Side-chain swaps in an antibody Fv against an archaeal nucleotidyltransferase domain

The target was a polymerase beta nucleotidyltransferase domain-containing protein from unclassified Candidatus Micrarchaeota.

Target sequence: MAVKQGKELRALAAKIVPILQAVGVRRAGLFGSYARGDARTDSDVDVLILPPKGFDLLDLGGLVIQLRSVLKKEVDVVTYGSLDSRIKERVLSQEVRII

Starting Fv, with heavy (HC) and light (LC) chains each numbered sequentially: VH: EVQLVQSGAEVKKPGASVKVSCKASGFTFLLLFMHWVRQRPGQGLEWIGWIFPLNGKKMFDPKFQGKARITVDASISTAYLELSRLRSDDTAVYYCSRGALDYWGQGTLVTVSS VL: AVVMTQTPLSLPVTLGQPASISCKSSQSLVTEFGQNSLNWFQQRPGQSPKRLIYLASDRDSGVPDRFSGSGSGTDFTLKISRVEAEDLGVYYCWQVLDLRITFGQGTKLEIK

Modelled complex:
Amino acid sequence: MAVKQGKELRALAAKIVPILQAVGVRRAGLFGSYARGDARTDSDVDVLILPPKGFDLLDLGGLVIQLRSVLKKEVDVVTYGSLDSRIKERVLSQEVRII
Amino acid sequence: EVQLVQSGAEVKKPGASVKVSCKASGFTFLLLFMHWVRQRPGQGLEWIGWIFPLNGKKMFDPKFQGKARITVDASISTAYLELSRLRSDDTAVYYCSRGALDYWGQGTLVTVSS
Amino acid sequence: AVVMTQTPLSLPVTLGQPASISCKSSQSLVTEFGQNSLNWFQQRPGQSPKRLIYLASDRDSGVPDRFSGSGSGTDFTLKISRVEAEDLGVYYCWQVLDLRITFGQGTKLEIK
């Protein structure tokens, strides 16, 4: 991976990780274009989380709003348990763990 | 300790407006939805809407769109509900609640009578 | 809008006996995460609502294990295995699809 792309991923993770930890997420990663190293400045940020016990749609909705506000980018948050079985192996193989 | 403390009871005439406050403490105010919920005498719960204080994003039940206004003052961790053009059937207890509706204010009775 | 329908609206019971409340939604409440986004409140007379059950079957902190939730998709049930006097009040199901909340009409639990 190019050094520039590694710096972008680490900078992104530095903003994301504290937010995830504050809501009780203890396992997370990036996937999609930022994990592959082909992200553009307008690329979505794809975040994969293991939600804590009791985490519901309102918690997820609040997390998404917070991430979008802080990153000033479109953010999608997906749980490990919600990955479609047909794409799960591919997504997990490209995942870059951040927590 | 999480607390949501609401302003006191209001008596209004039809056509007036009312503004109810909800002061929050014990959690990070900017990072949780603040909801408003109405309960008319002897009736069930009606969700009015929410605001996300960090960026001011709002959502309303269509029934209250244009009737209700939800705002926050983050400097004092307070959410507000303003209802306009009050009618007698707006007489209700108005509750604030946070996040996934796990903590509730004590409720504010608004009475609209001529 | 998602319509939540509770039955019965009034449920007279005898102390020590079970109670069961049905909640049906007009749309599936299964999220893209495979969870059922269905919740239950208890509102005792003169009090603010209190969350009992979230994600269809998970009890909130401090909720006795005589309360259980079940169901999936559009059909959900709250059960009380042995009704106690403190269970008097109104029970509401509610949902949060698209971050829009709707409540059932409520079921009044009345102790004879």
């Amino acid at each position: 991976m190019a050094v520039k792309q590694g710096k972008e991923l680490r900078a992104l993770a530095a903003k994301i990780v504290p937010i995830l930890q504050a809501v009780g997420v203890r396992r997370a990663g990036l996937f999609g274009s930022y994990a592959r190293g082909d992200a553009r400045t307008d690329s979505d940020v794809d975040v994969l989380i293991l939600p804590p016990k009791g985490f519901d749609l309102l918690d997820l909705g609040g997390l998404v709003i917070q991430l979008r506000s802080v990153l000033k980018k479109e953010v999608d948050v997906v749980t490990y348990g919600s990955l479609d079985s047909r794409i799960k192996e591919r997504v997990l193989s490209q995942e870059v763990r951040i927590i | 300790e999480v607390q949501l403390v609401q302003s006191g009871a209001e008596v209004k005439k039809p056509g007036a407006s009312v503004k109810v406050s909800c002061k929050a403490s014990g959690f990070t105010f900017l990072l949780l939805f603040m909801h408003w919920v109405r309960q008319r005498p002897g009736q069930g719960l009606e969700w009015i809407g929410w605001i996300f204080p960090l960026n001011g994003k709002k959502m309303f039940d269509p029934k209250f769109q244009g009737k209700a206004r939800i705002t926050v003052d983050a400097s004092i961790s307070t959410a507000y509900l303003e209802l306009s053009r009050l009618r007698s059937d707006d007489t209700a207890v108005y509750y604030c609640s946070r996040g996934a509706l796990d903590y509730w204010g004590q409720g504010t009775l608004v009475t609209v009578s001529s | 809008a998602v319509v939540m329908t509770q039955t019965p609206l009034s449920l007279p019971v005898t102390l020590g006996q079970p109670a069961s409340i049905s909640c049906k939604s007009s749309q599936s409440l299964v999220t893209e995460f495979g969870q059922n986004s269905l919740n239950w409140f208890q509102q005792r007379p003169g009090q603010s609502p209190k969350r009992l059950i979230y994600l269809a079957s998970d009890r909130d902190s401090g909720v006795p294990d005589r309360f259980s939730g079940s169901g999936s998709g559009t059909d959900f049930t709250l059960k009380i295995s042995r009704v106690e006097a403190e269970d008097l009040g109104v029970y509401y199901c509610w949902q949060v699809l698209d971050l829009r909340i709707t409540f059932g009409q409520g079921t009044k639990l009345e102790i004879k």

All structures and binding effects described here were predicted by computer, and none was measured.

The first step was LC T31→D in CDR-L1, where the threonine had rested against target L57. The swap was expected to improve binding, and it was kept in the template, the best design so far. Aspartate touched the same leucine and found no new partner, so the contacts did not explain the gain.

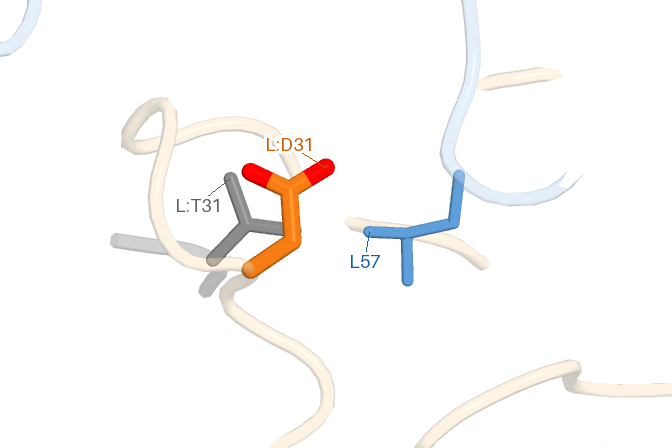
LC T31→D beside target L57, with the old side chain in gray, the new one in orange and the target in blue. Only one of the repeated predictions is pictured each time, with dashes for its possible hydrogen bonds; the text goes by what most predictions agree on, which may be fewer bonds.

Next came LC Y54→L, at a framework tyrosine that lay against target G54. The model indicated essentially unaltered binding, and tyrosine stayed. Leucine also lay against target G54, while LC D58 reached target K53 and HC L54 shifted from target Q66 to S69. The aromatic ring apparently offered little that leucine could not.

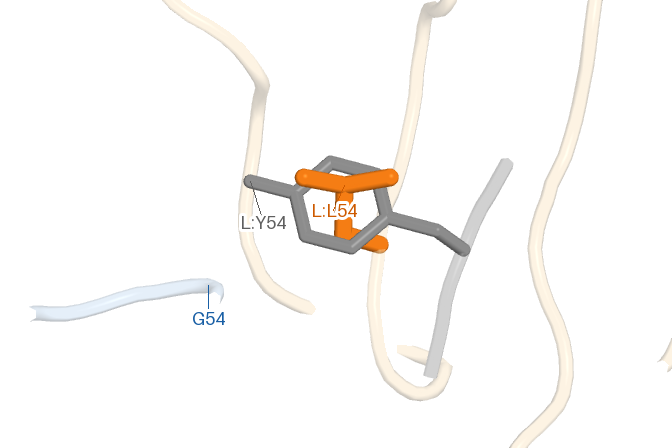
LC Y54→L with target G54.

HC L54→N changed a CDR-H2 leucine that packed against target Q66. In the prediction it weakened binding severely, and it was dropped. The model could no longer place the antibody reliably. Asparagine is close to leucine in size but polar, which suggested that a nonpolar surface mattered here.

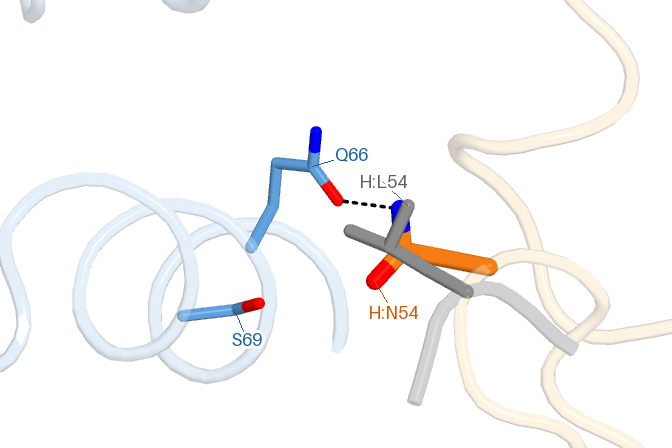
HC L54→N with target Q66 and S69.

HC F52→W enlarged a CDR-H2 ring that sat on target G62 and I65. This was expected to weaken binding greatly, so the template kept phenylalanine. No dependable docked structure emerged. Glycine leaves a shallow, flat patch on a helix, and the larger indole may not have fitted it.

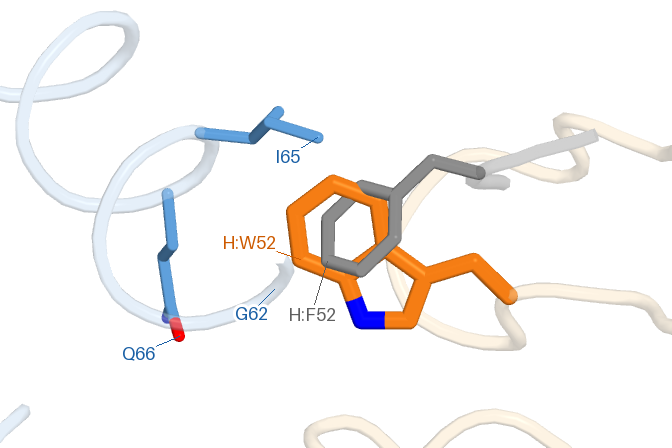
HC F52→W with target G62, I65 and Q66.

HC F52→L put an aliphatic side chain in place of the same ring over target G62 and I65. The model pointed to impaired binding, and the swap was set aside. Leucine held target I65 and reached Q66 but left G62, a change not offset by a new hydrogen bond from LC Y54 to the target G54 backbone. Together, the two swaps suggested that both the size and the flatness of phenylalanine suited this patch.

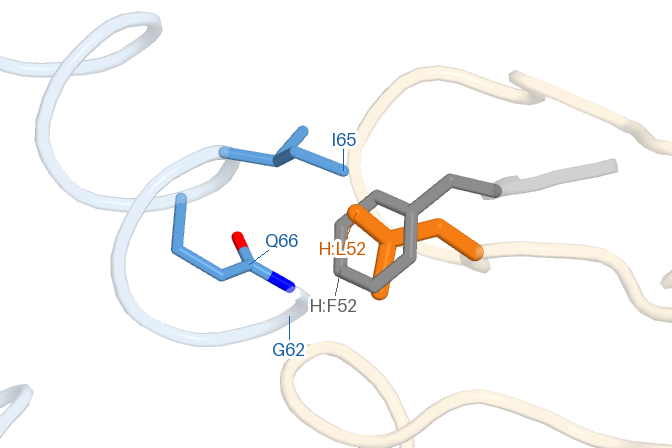
HC F52→L with target G62, I65 and Q66.

LC E32→W replaced a CDR-L1 glutamate that only grazed target L60, V77 and S82. The swap weakened predicted binding and was not kept. The resulting complex was too uncertain to read, so the cause remained open, though light contact need not mean room for a bulky ring.

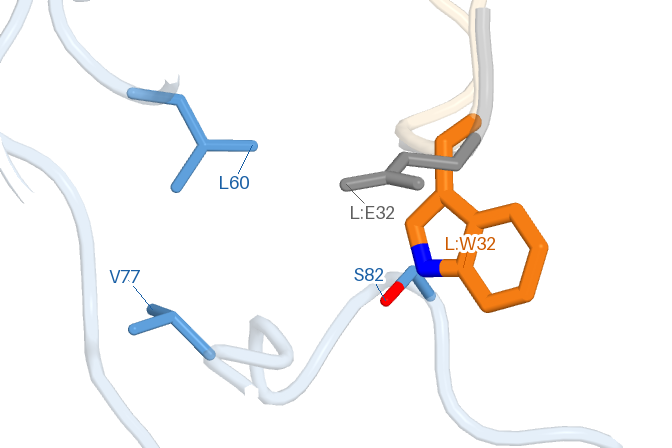
LC E32→W with target L60, V77 and S82.

HC A100→N altered a CDR-H3 alanine that brushed target D56 and L58. It was expected to improve binding and entered the template. Asparagine packed more fully against target L58 and placed an amide near an acidic stretch, although this modest change in contacts did not establish the cause.

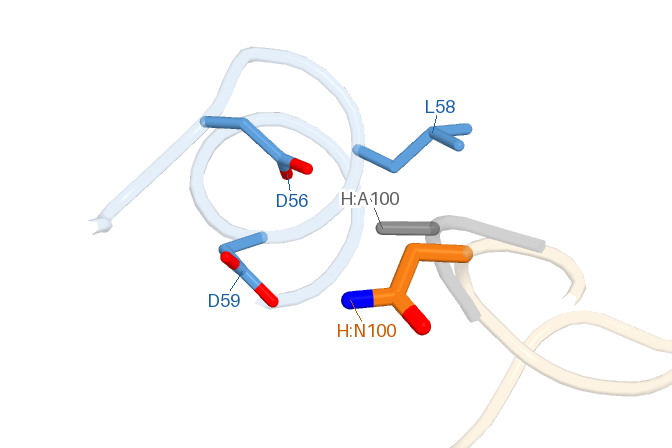
HC A100→N with target D56, L58 and D59.

HC N55→L concerned a CDR-H2 asparagine in slight contact with target I65 and S69. The computed result was impaired binding, and asparagine remained. Leucine packed on both residues, and HC H35 and N100 gained contacts. However, HC L54 lost target Q66, HC K57 lost target I65, and LC F33 lost target F55. Closer packing at one position had probably disturbed the fit at others.

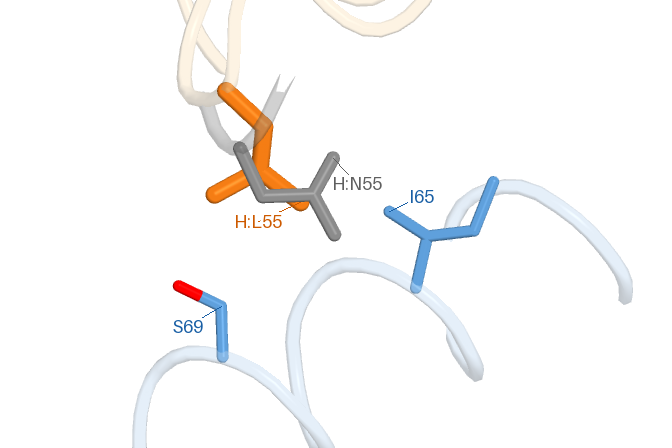
HC N55→L with target I65 and S69.

HC K57→E reversed the charge of a CDR-H2 residue lying against target I65. It strengthened binding in the model and was carried forward. Glutamate lay against the same isoleucine without forming a salt bridge. Longer-range electrostatics may have contributed, but the direct contacts gave no explanation.

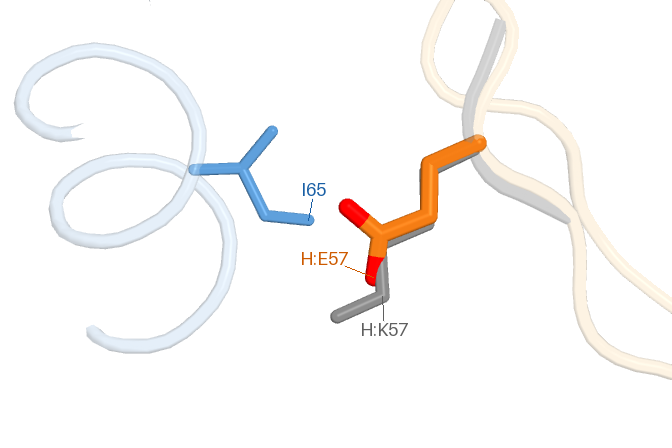
HC K57→E with target I65.

HC G99→R added a long, basic side chain where a CDR-H3 glycine had scarcely met target L58. Binding was expected to stay about as it was, so the template did too. Arginine formed a salt bridge with target D59, while HC N100 and LC R51 engaged target D56. Meanwhile LC F33 came away from target P51, F55 and T79, so the polar gains seemed to be paid for in packing.

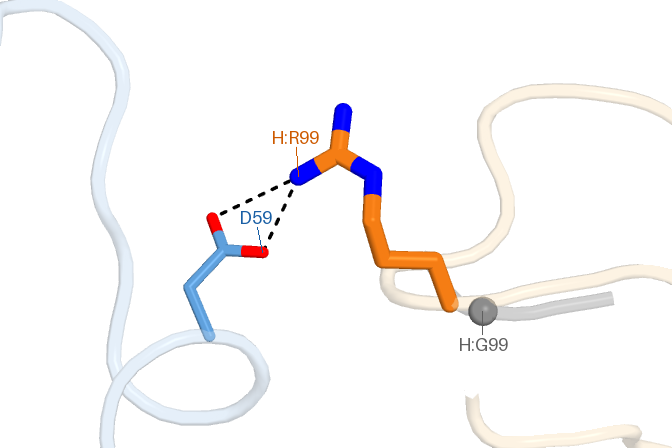
HC G99→R with target D59.

LC L99→G removed a CDR-L3 side chain that packed on target L58 and G61. The model reported greatly impaired binding, and the swap was discarded. Glycine made no lasting contact. Despite a few new contacts elsewhere, HC W50 and E57 lost target I65, and HC N100 lost target L58. The leucine probably both covered a hydrophobic patch and steadied the wider interface.

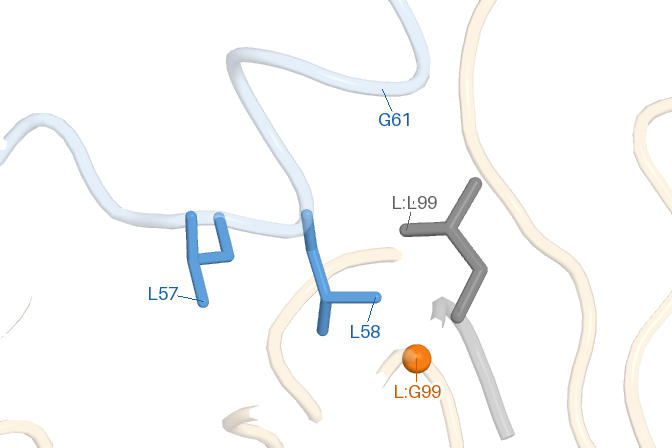
LC L99→G with target L57, L58 and G61.

LC Y54→R returned to the framework tyrosine, by now only skimming target G54. The swap strengthened predicted binding and joined the template. Arginine made a hydrogen bond to the target G54 backbone and a salt bridge with target D56, and HC N100 gained hydrogen bonds to target D56 and D59. A long, positive hydrogen-bond donor appeared to suit this acidic loop in a way that neither tyrosine nor leucine had.

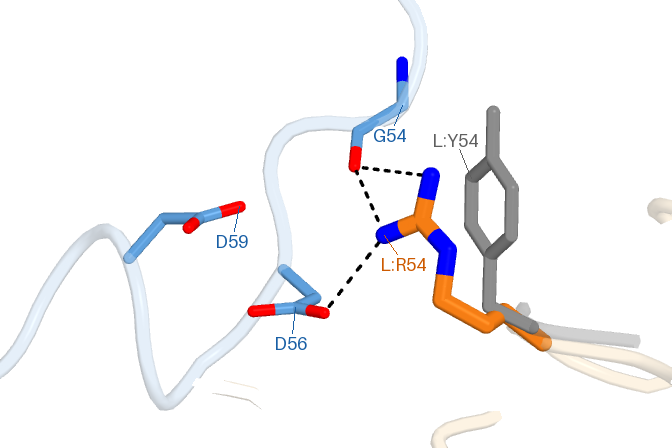
LC Y54→R with target G54, D56 and D59.

HC N100→K replaced the asparagine that now hydrogen-bonded to target D56 and D59 and packed on L58. It was expected to leave binding roughly as it was, and it was not adopted. Lysine retained target L58 and formed a salt bridge with D59, plausibly an even trade for the two hydrogen bonds.

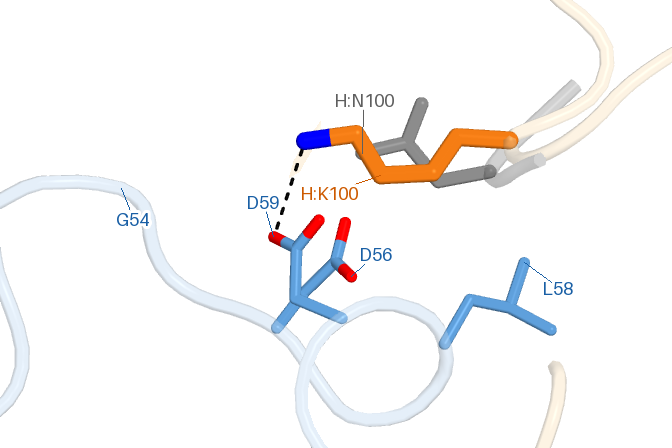
HC N100→K with target G54, D56, L58 and D59.

LC F33→R exchanged a CDR-L1 ring that spanned target P51, F55, D56, L57, L60 and T79. The model showed little change in binding, and phenylalanine stayed. Arginine hydrogen-bonded to the target F55 backbone and touched S82, while LC Q35 lost its own bond to that backbone and HC N100 its bond to target D56. New packing by LC S37 on target L57, and by HC H35 and LC W94 on target L58, may have compensated.

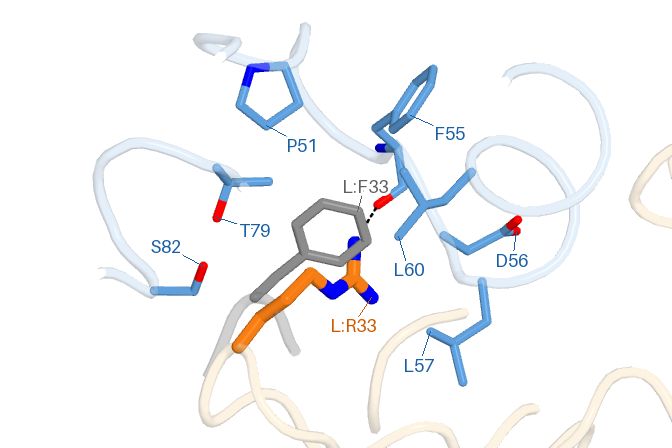
LC F33→R with target P51, F55, D56, L57, L60, T79 and S82.

HC N100→G removed the side chain that linked target D56, L58 and D59. This left predicted binding about unchanged, and the template kept asparagine. Glycine made only faint contact with target L58. The asparagine's hydrogen bonds therefore seemed dispensable in this template, and the contacts did not explain why glycine could match it when alanine had earlier fallen short.

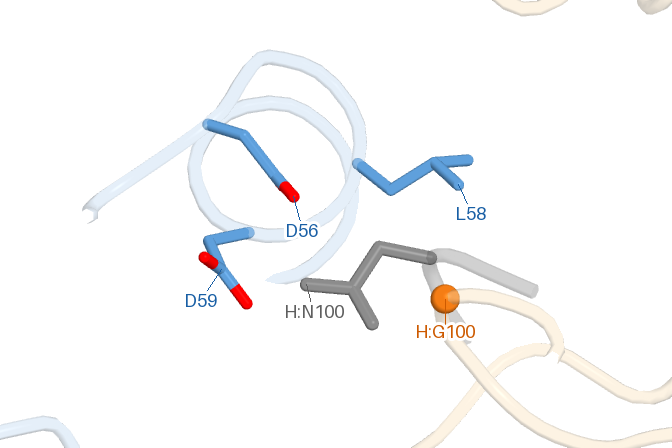
HC N100→G with target D56, L58 and D59.

HC L54→I changed the branching of the leucine on target Q66. Binding was expected to remain much the same, and leucine was retained. Isoleucine packed on target S69 instead, suggesting that nonpolar character counted for more than the exact partner.

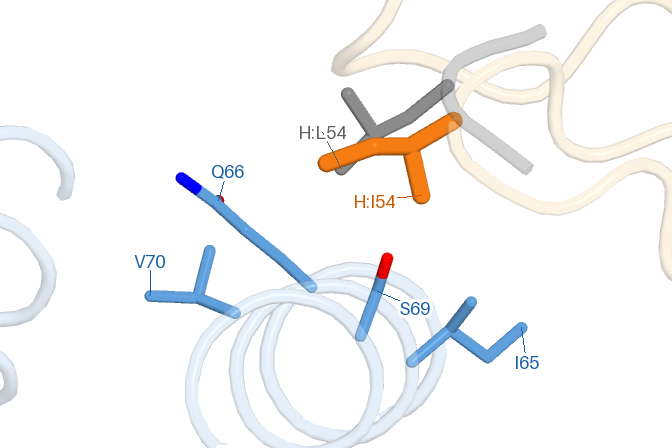
HC L54→I with target I65, Q66, S69 and V70.

HC L54→E put a negative charge in place of that same leucine against target Q66. The model predicted impaired binding, and the swap was dropped. Glutamate only brushed target S69. With asparagine also unfavorable and isoleucine tolerated, the position appeared to prefer a hydrophobic side chain.

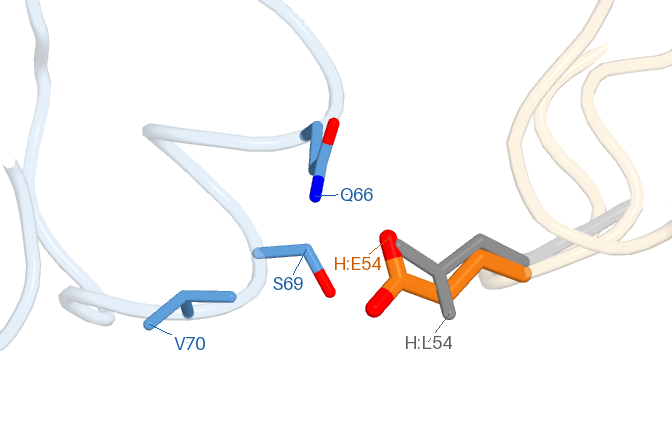
HC L54→E with target Q66, S69 and V70.

The best design overall carried LC T31→D, HC A100→N, HC K57→E and LC Y54→R. It was predicted to bind far better than the starting Fv, and its interface was modelled with confidence.

Final sequence: VH: EVQLVQSGAEVKKPGASVKVSCKASGFTFLLLFMHWVRQRPGQGLEWIGWIFPLNGEKMFDPKFQGKARITVDASISTAYLELSRLRSDDTAVYYCSRGNLDYWGQGTLVTVSS VL: AVVMTQTPLSLPVTLGQPASISCKSSQSLVDEFGQNSLNWFQQRPGQSPKRLIRLASDRDSGVPDRFSGSGSGTDFTLKISRVEAEDLGVYYCWQVLDLRITFGQGTKLEIK

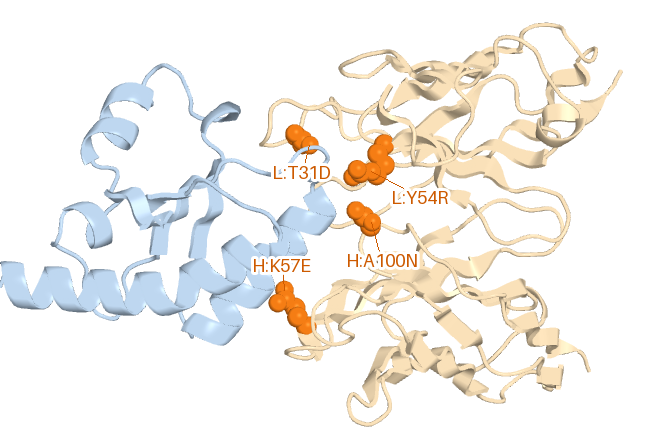
The final complex, with the target in pale blue, the binder in pale orange and the side chains that differ from the start as orange spheres.

The predictions favored a binder that covered the target's helical face from L57 to S69 with well-fitted nonpolar side chains. LC L99 on target L58 and G61, HC F52 on target G62 and I65, and leucine or isoleucine at HC position 54 were the clearest preferences. HC F33, HC W50 and LC V96 also packed on this face but were never varied.

At the acidic edge around target D56, the predictions favored arginine at LC position 54, reaching both that carboxylate and the target G54 backbone. HC position 100 accepted asparagine, lysine or glycine, and LC position 33 accepted phenylalanine or arginine. Aspartate at LC position 31 and glutamate at HC position 57 were favored for reasons the contacts did not reveal.

The predictions argued against removing the LC L99 side chain, enlarging or shrinking HC F52, making HC L54 polar, and placing tryptophan at LC position 32 or leucine at HC position 55. Added contacts, even a salt bridge, brought no predicted gain when they came with the loss of existing packing.